# Substitutions in a minibinder against ThiS

The target is the bacterial thiamine biosynthesis protein ThiS: MSAVLHINGREEPLSAASVAELLAARGIAEGTPGVAVALNGAVVPRRRWHETPLQPGDSLEIVRPIQGG

The starting binder has 81 residues: GALELVRAIRREVRRPKRAAEYVRQLQRRFPRDRVVSNTLESIEETLGIPGYNAGLQDTVLTLVRRLDRAVRRALRAAANQ

A model of the two together, with the target as the first chain:
Amino acid sequence: MSAVLHINGREEPLSAASVAELLAARGIAEGTPGVAVALNGAVVPRRRWHETPLQPGDSLEIVRPIQGG
Amino acid sequence: GALELVRAIRREVRRPKRAAEYVRQLQRRFPRDRVVSNTLESIEETLGIPGYNAGLQDTVLTLVRRLDRAVRRALRAAANQ
């Protein structure tokens, strides 16, 4: 069974159980300032990243501060 | 009204203490709307990050776009009752 997520408009394999695990796999530490996440159009506050499961077909938007250098 | 508060947050993005005042006012208007409340929580957190800079302002502005949509949805639901 193939499971996928949509992340920032791109289809990717579902390989993490939670928002927090997905972010960590992408090199985004829990304490990284200014990162915001929306799941299926709804913002997930940082305090809920660890408890927010990912399901096949979920749509995730990851917003990171623009790095000036 | 509620949309005026959303616009005020956007307008004051460079003044995080001012923007946070409007965030708190809007929080009181939608205490039971989880989408609005979660978005406002994320905005307030970002406004409070030490070293608040243009990158964090861009994060706030992105969250404000989602806040605007969430508030408009909440207002339409109330008007349909």
């Amino acid at each position: 069974m193939s499971a996928v997520l949509h992340i920032n408009g791109r289809e990717e394999p579902l390989s993490a159980a939670s928002v927090a695990e997905l972010l960590a796999a992408r090199g985004i530490a829990e304490g990284t300032p200014g990162v915001a996440v929306a799941l299926n159009g709804a913002v997930v506050p940082r305090r809920r990243w660890h408890e927010t499961p990912l399901q096949p077909g979920d749509s995730l938007e990851i917003v990171r501060p623009i790095q000036g250098g | 009204g509620a949309l005026e508060l959303v616009r005020a947050i956007r307008r004051e993005v460079r003044r995080p203490k001012r923007a946070a005042e409007y965030v708190r006012q809007l929080q009181r208007r939608f205490p039971r709307d989880r989408v609005v409340s979660n978005t406002l929580e994320s905005i307030e957190e970002t406004l409070g990050i030490p070293g608040y800079n243009a990158g964090l302002q861009d994060t706030v502005l992105t969250l404000v776009r989602r806040l605007d949509r969430a508030v408009r949805r909440a207002l339409r639901a109330a008007a349909n009752q």

The site combines nonpolar strand residues (A36, A38, V63), loop residues (P33, G34, G41, V43, P45, P65), acidic E61, and the helical arginines R46 and R47. The binder meets it mainly through helices 3 and 4. All structures and binding effects here are computed rather than measured in a laboratory.

## 1. E41→W/E45→R

Q: What does E41→W/E45→R do in helix 3?

A: It is expected to reduce affinity sharply. The binder's E41 and E45 form salt bridges with target R47 and R46, respectively, and the variant has no reliable bound pose. Removing both acids and placing a positive charge near arginines probably spoils the charge match.

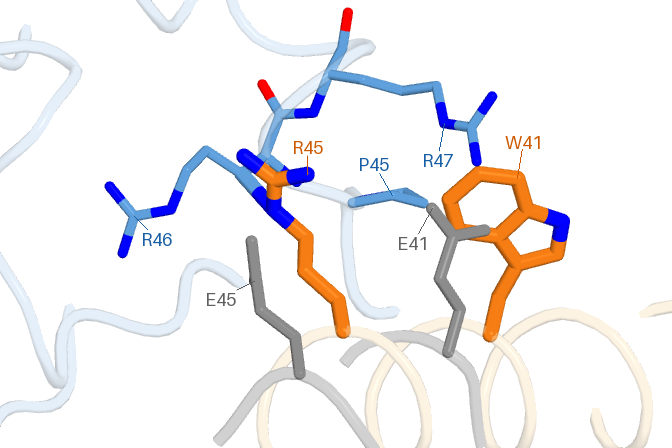
E41→W/E45→R, with old side chains gray, new ones orange, and target P45, R46 and R47 blue. Only one of the repeated predictions is pictured each time, with dashes for its possible hydrogen bonds; the text goes by what most predictions agree on, which may be fewer bonds.

## 2. S42→T

Q: Does the extra methyl of S42→T matter?

A: Expected affinity stays about level, so serine remains. Serine grazes target V43, V44 and P45, while threonine rests against V43. That gain may be offset as binder E45 and L63 lose their packing against target R46 and V43, respectively.

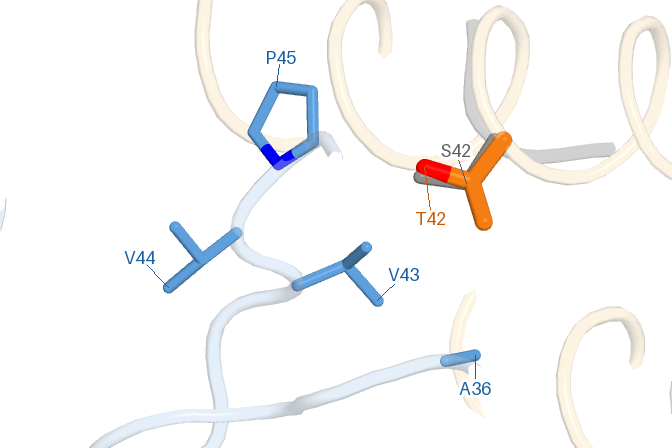
S42→T beside target A36, V43, V44 and P45.

## 3. E41→K

Q: What follows from the charge reversal E41→K?

A: This alone is expected to reduce affinity greatly. Glutamate lies against target P45 and pairs with R47, whereas the lysine variant cannot be placed with confidence. Repulsion from that arginine is a likely cause.

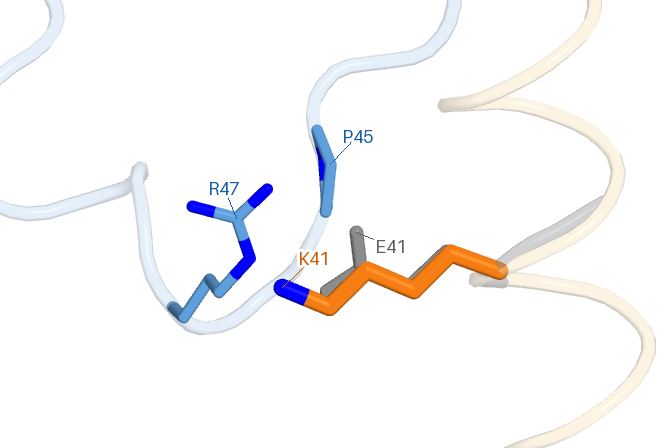
E41→K laid onto the earlier pose, near target P45 and R47.

## 4. E41→V/S42→M

Q: How does the hydrophobic pair E41→V/S42→M fare?

A: A large reduction in affinity is expected, and no dependable pose emerges. Valine cannot replace the salt bridge to target R47, and methionine may crowd the target's V43–P45 stretch. Their effects cannot be separated.

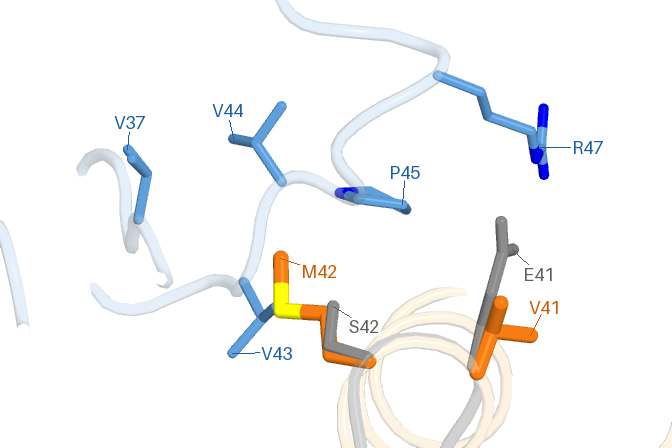
E41→V/S42→M laid onto the earlier pose, near target V43, P45 and R47.

## 5. E45→Q

Q: What if E45→Q removes a charge but keeps the shape?

A: The substitution is expected to reduce affinity. Glutamate packs against target R46 and forms a salt bridge, while glutamine only brushes it, suggesting that charge holds this contact together.

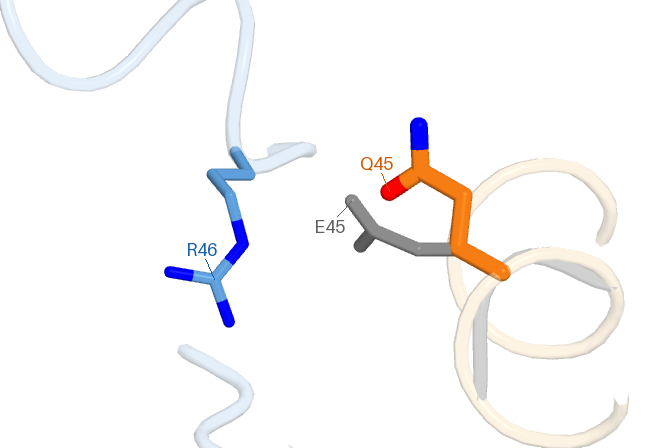
E45→Q beside target R46.

## 6. P31→A/T59→I

Q: What comes of P31→A/T59→I, in a loop and helix 4?

A: The pair is expected to enhance affinity and becomes the running best. Binder position 59 trades a hydrogen bond to the target's G34 backbone for packing against V63, R64 and P65. Isoleucine plausibly suits this largely nonpolar patch. Binder position 31 has no lasting target contact either way, though it could contribute indirectly.

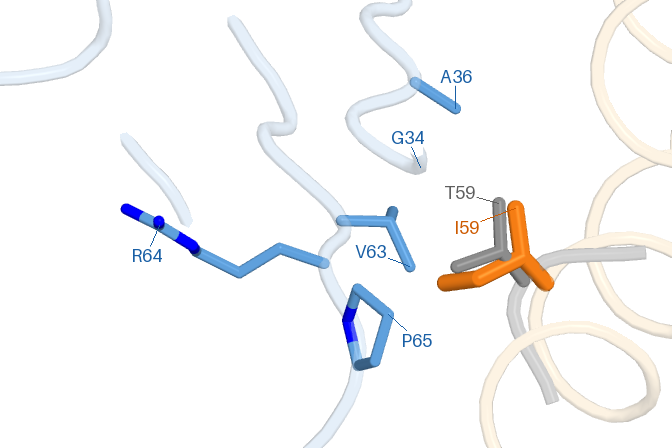
T59→I among target G34, V63, R64 and P65.

## 7. S42→Y/I49→L

Q: How does the binder respond to S42→Y/I49→L?

A: Expected affinity is steeply reduced, with no convincing pose. Tyrosine may be too large where serine skims target V43–P45, or leucine may disturb the binder loop's contact with target P33.

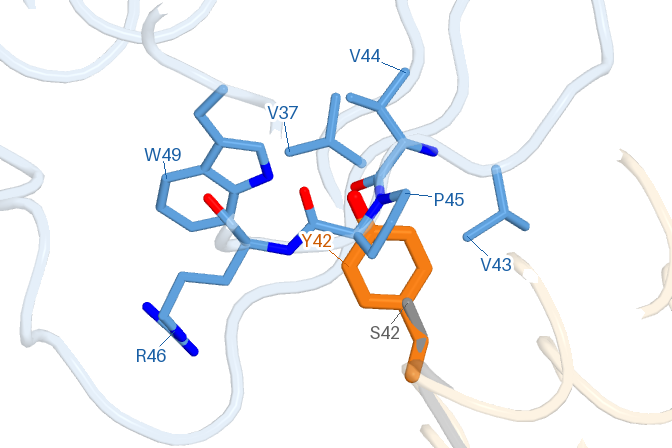
S42→Y laid onto the earlier pose, near target V43, P45, R46 and W49.

## 8. T39→A/E41→A

Q: What happens when T39→A/E41→A trims helix 3?

A: The trimming is expected to reduce affinity severely, and the binding mode becomes uncertain. Threonine sits against target V43, and glutamate against P45 and R47. Alanines offer less surface and no charge, so both changes may contribute.

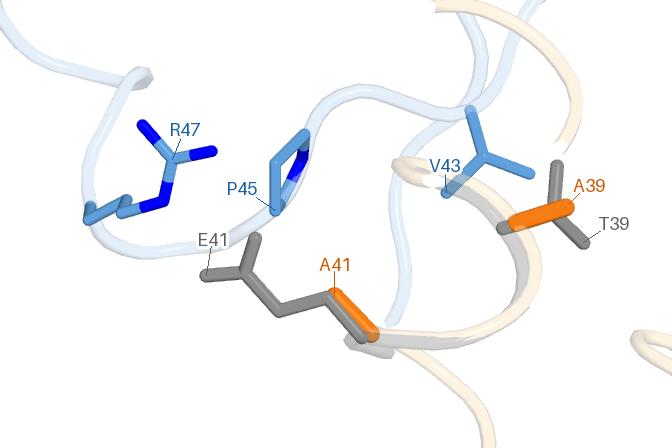
T39→A/E41→A laid onto the earlier pose, near target V43, P45 and R47.

## 9. T39→W

Q: And if T39→W adds bulk instead?

A: It too is expected to reduce affinity sharply, leaving no trustworthy pose. The space threonine fills beside target V43 is probably too tight for an indole ring.

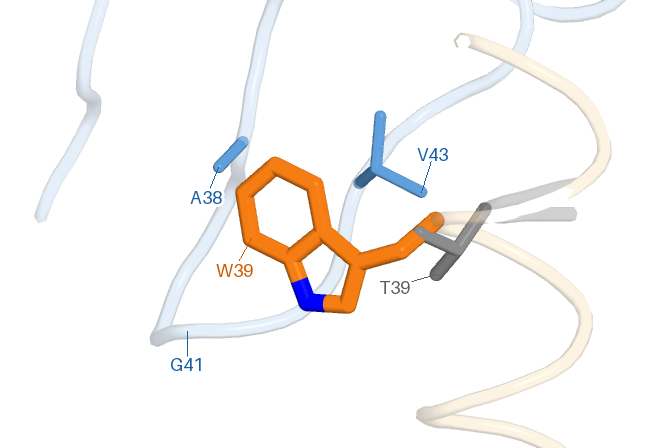
T39→W beside target A38, G41 and V43.

## 10. E45→D/T62→V

Q: What is the effect of E45→D/T62→V, spanning helices 3 and 4?

A: Together they are expected to enhance affinity, and both join the running best. The contacts do not explain why: the shorter acid loses its hold on target R46, valine touches target V63 more lightly than threonine, and binder R66 stops packing against target A38.

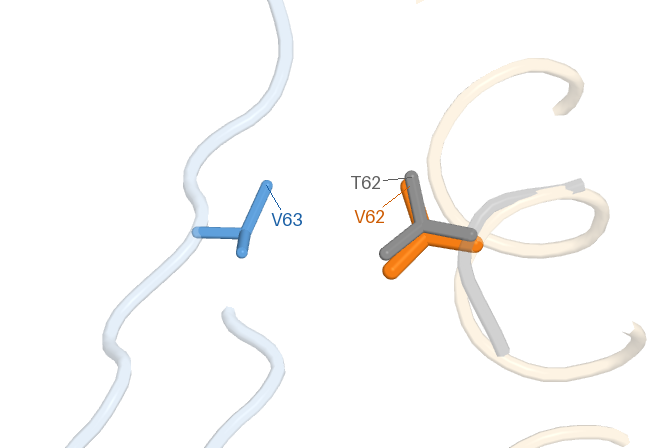
T62→V beside target V63.

## 11. G55→L

Q: What does G55→L bring to helix 4?

A: It is expected to reduce affinity greatly. Glycine just reaches target P65 and I66, and with leucine no reliable pose is found. This close approach may leave no room for a bulky side chain.

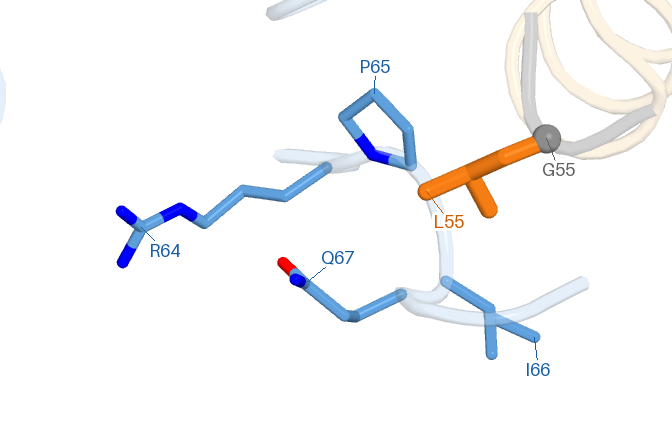
G55→L laid onto the earlier pose, near target R64, P65, I66 and Q67.

## 12. T46→I

Q: How does T46→I in helix 3 compare with the running best?

A: Much lower affinity is expected, and the placement becomes doubtful. The binder's threonine has no persistent target contact, so lost contacts cannot account for this.

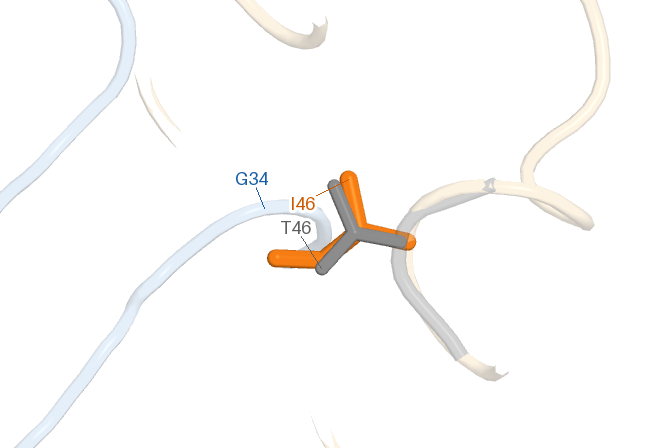
T46→I laid onto the earlier pose, near target G34.

## 13. I49→R/I59→S

Q: What if I49→R/I59→S makes two positions polar?

A: This is expected to reduce affinity heavily, with no credible pose. Binder I49 covers target P33, and I59 covers target V63, R64 and P65. Polar replacements probably suit these surfaces poorly, though neither is tested alone.

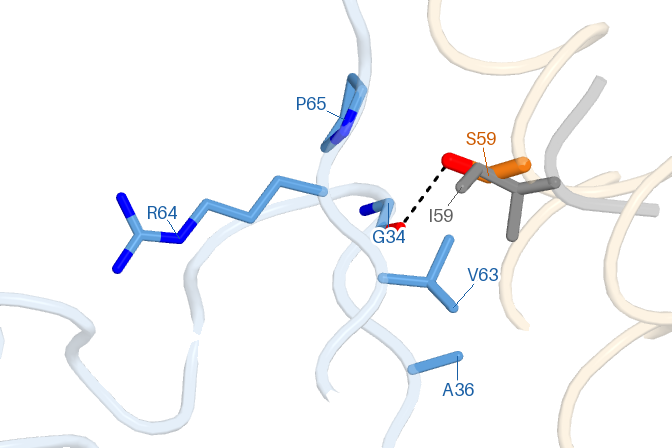
I59→S among target G34, V63, R64 and P65.

## 14. R66→Y

Q: Where does R66→Y in helix 4 lead?

A: It is expected to enhance affinity and enters the running best. Arginine touches target V43, hydrogen-bonds to the G41 backbone and forms a salt bridge with E61. Tyrosine gives up those polar bonds and lies against target A38, G41 and V43, suggesting that a ring fits this surface better. Binder D45 also gains packing and a salt bridge with target R46.

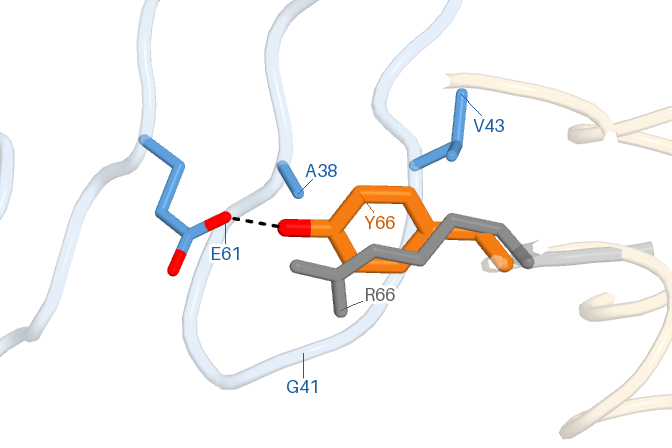
R66→Y among target A38, G41, V43 and E61.

## 15. R69→Q

Q: Does R69→Q, a helical turn further along, change anything?

A: Predicted affinity is essentially unchanged, and arginine stays. Its faint contact with target G41 disappears with glutamine. Target E61 gains a salt bridge from binder R65 and packing from binder Y66, without evident net benefit.

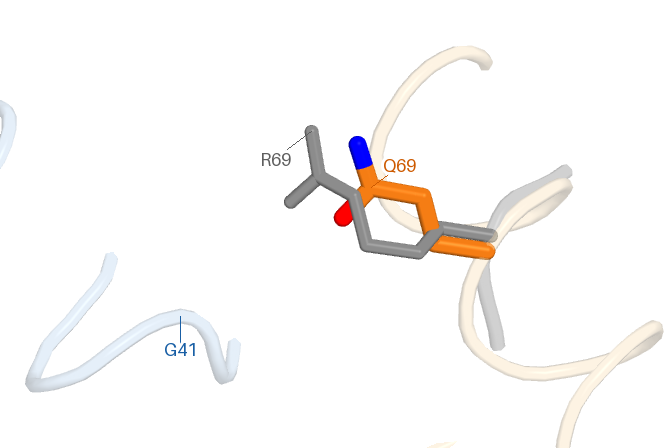
R69→Q beside target G41.

## 16. T39→M/D45→E

Q: What results from T39→M/D45→E, which restores the longer acid?

A: The combination is expected to reduce affinity sharply. Methionine still meets target V43 and glutamate still pairs with target R46, but binder L56 loses its packing against target P65. The longer side chains may shift the binder, although these contacts hardly explain so large a drop.

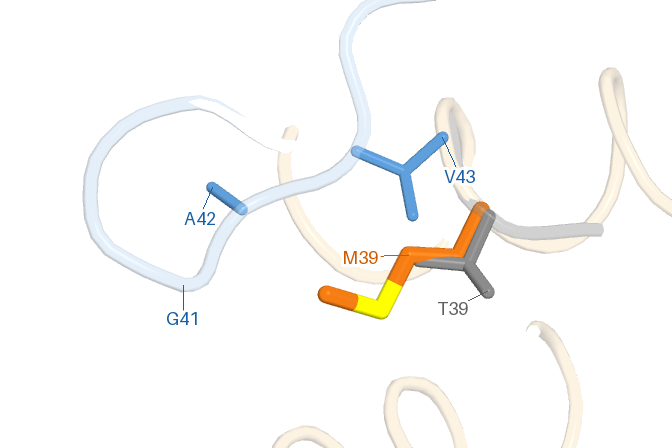
T39→M beside target G41, A42 and V43.

## The final design

The overall best carries P31→A/E45→D/T59→I/T62→V/R66→Y: GALELVRAIRREVRRPKRAAEYVRQLQRRFARDRVVSNTLESIEDTLGIPGYNAGLQDIVLVLVRYLDRAVRRALRAAANQ

Its modelled interface is confident, and these substitutions together are expected to enhance affinity greatly over the start.

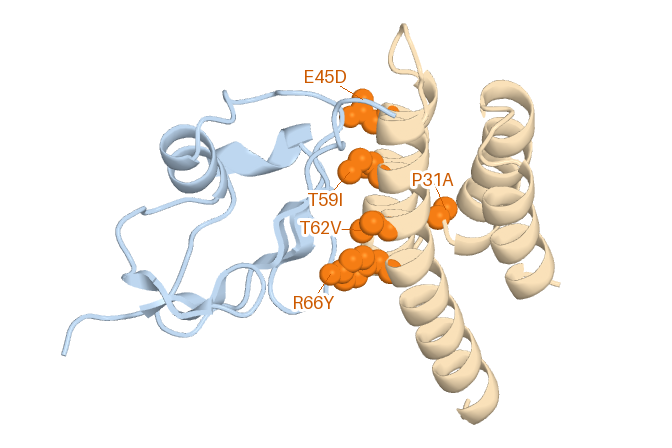
The final complex, with the target pale blue, the binder pale orange and substituted side chains as orange spheres.

## What this target wants

On binder helix 3, the predictions favor acids facing the target's arginines: glutamate at 41 for R47, and an acid at 45 for R46. Binder N38 and T39 rest against target P45 and V43, while loop residue I49 covers target P33.

On helix 4, they favor hydrophobic and aromatic packing. Binder L56, I59, V62 and L63 cover the surface around target A36, V63 and P65, and binder Y66 covers target A38, G41 and V43. Of the retained substitutions, only R66→Y shows its predicted benefit in isolation.

The predictions argue against removing either acid, reversing the charge at binder position 41, or making 49 and 59 polar together. They also favor keeping binder positions 39, 42, 46 and 55 small, although bulk at 42 is tested only alongside other substitutions.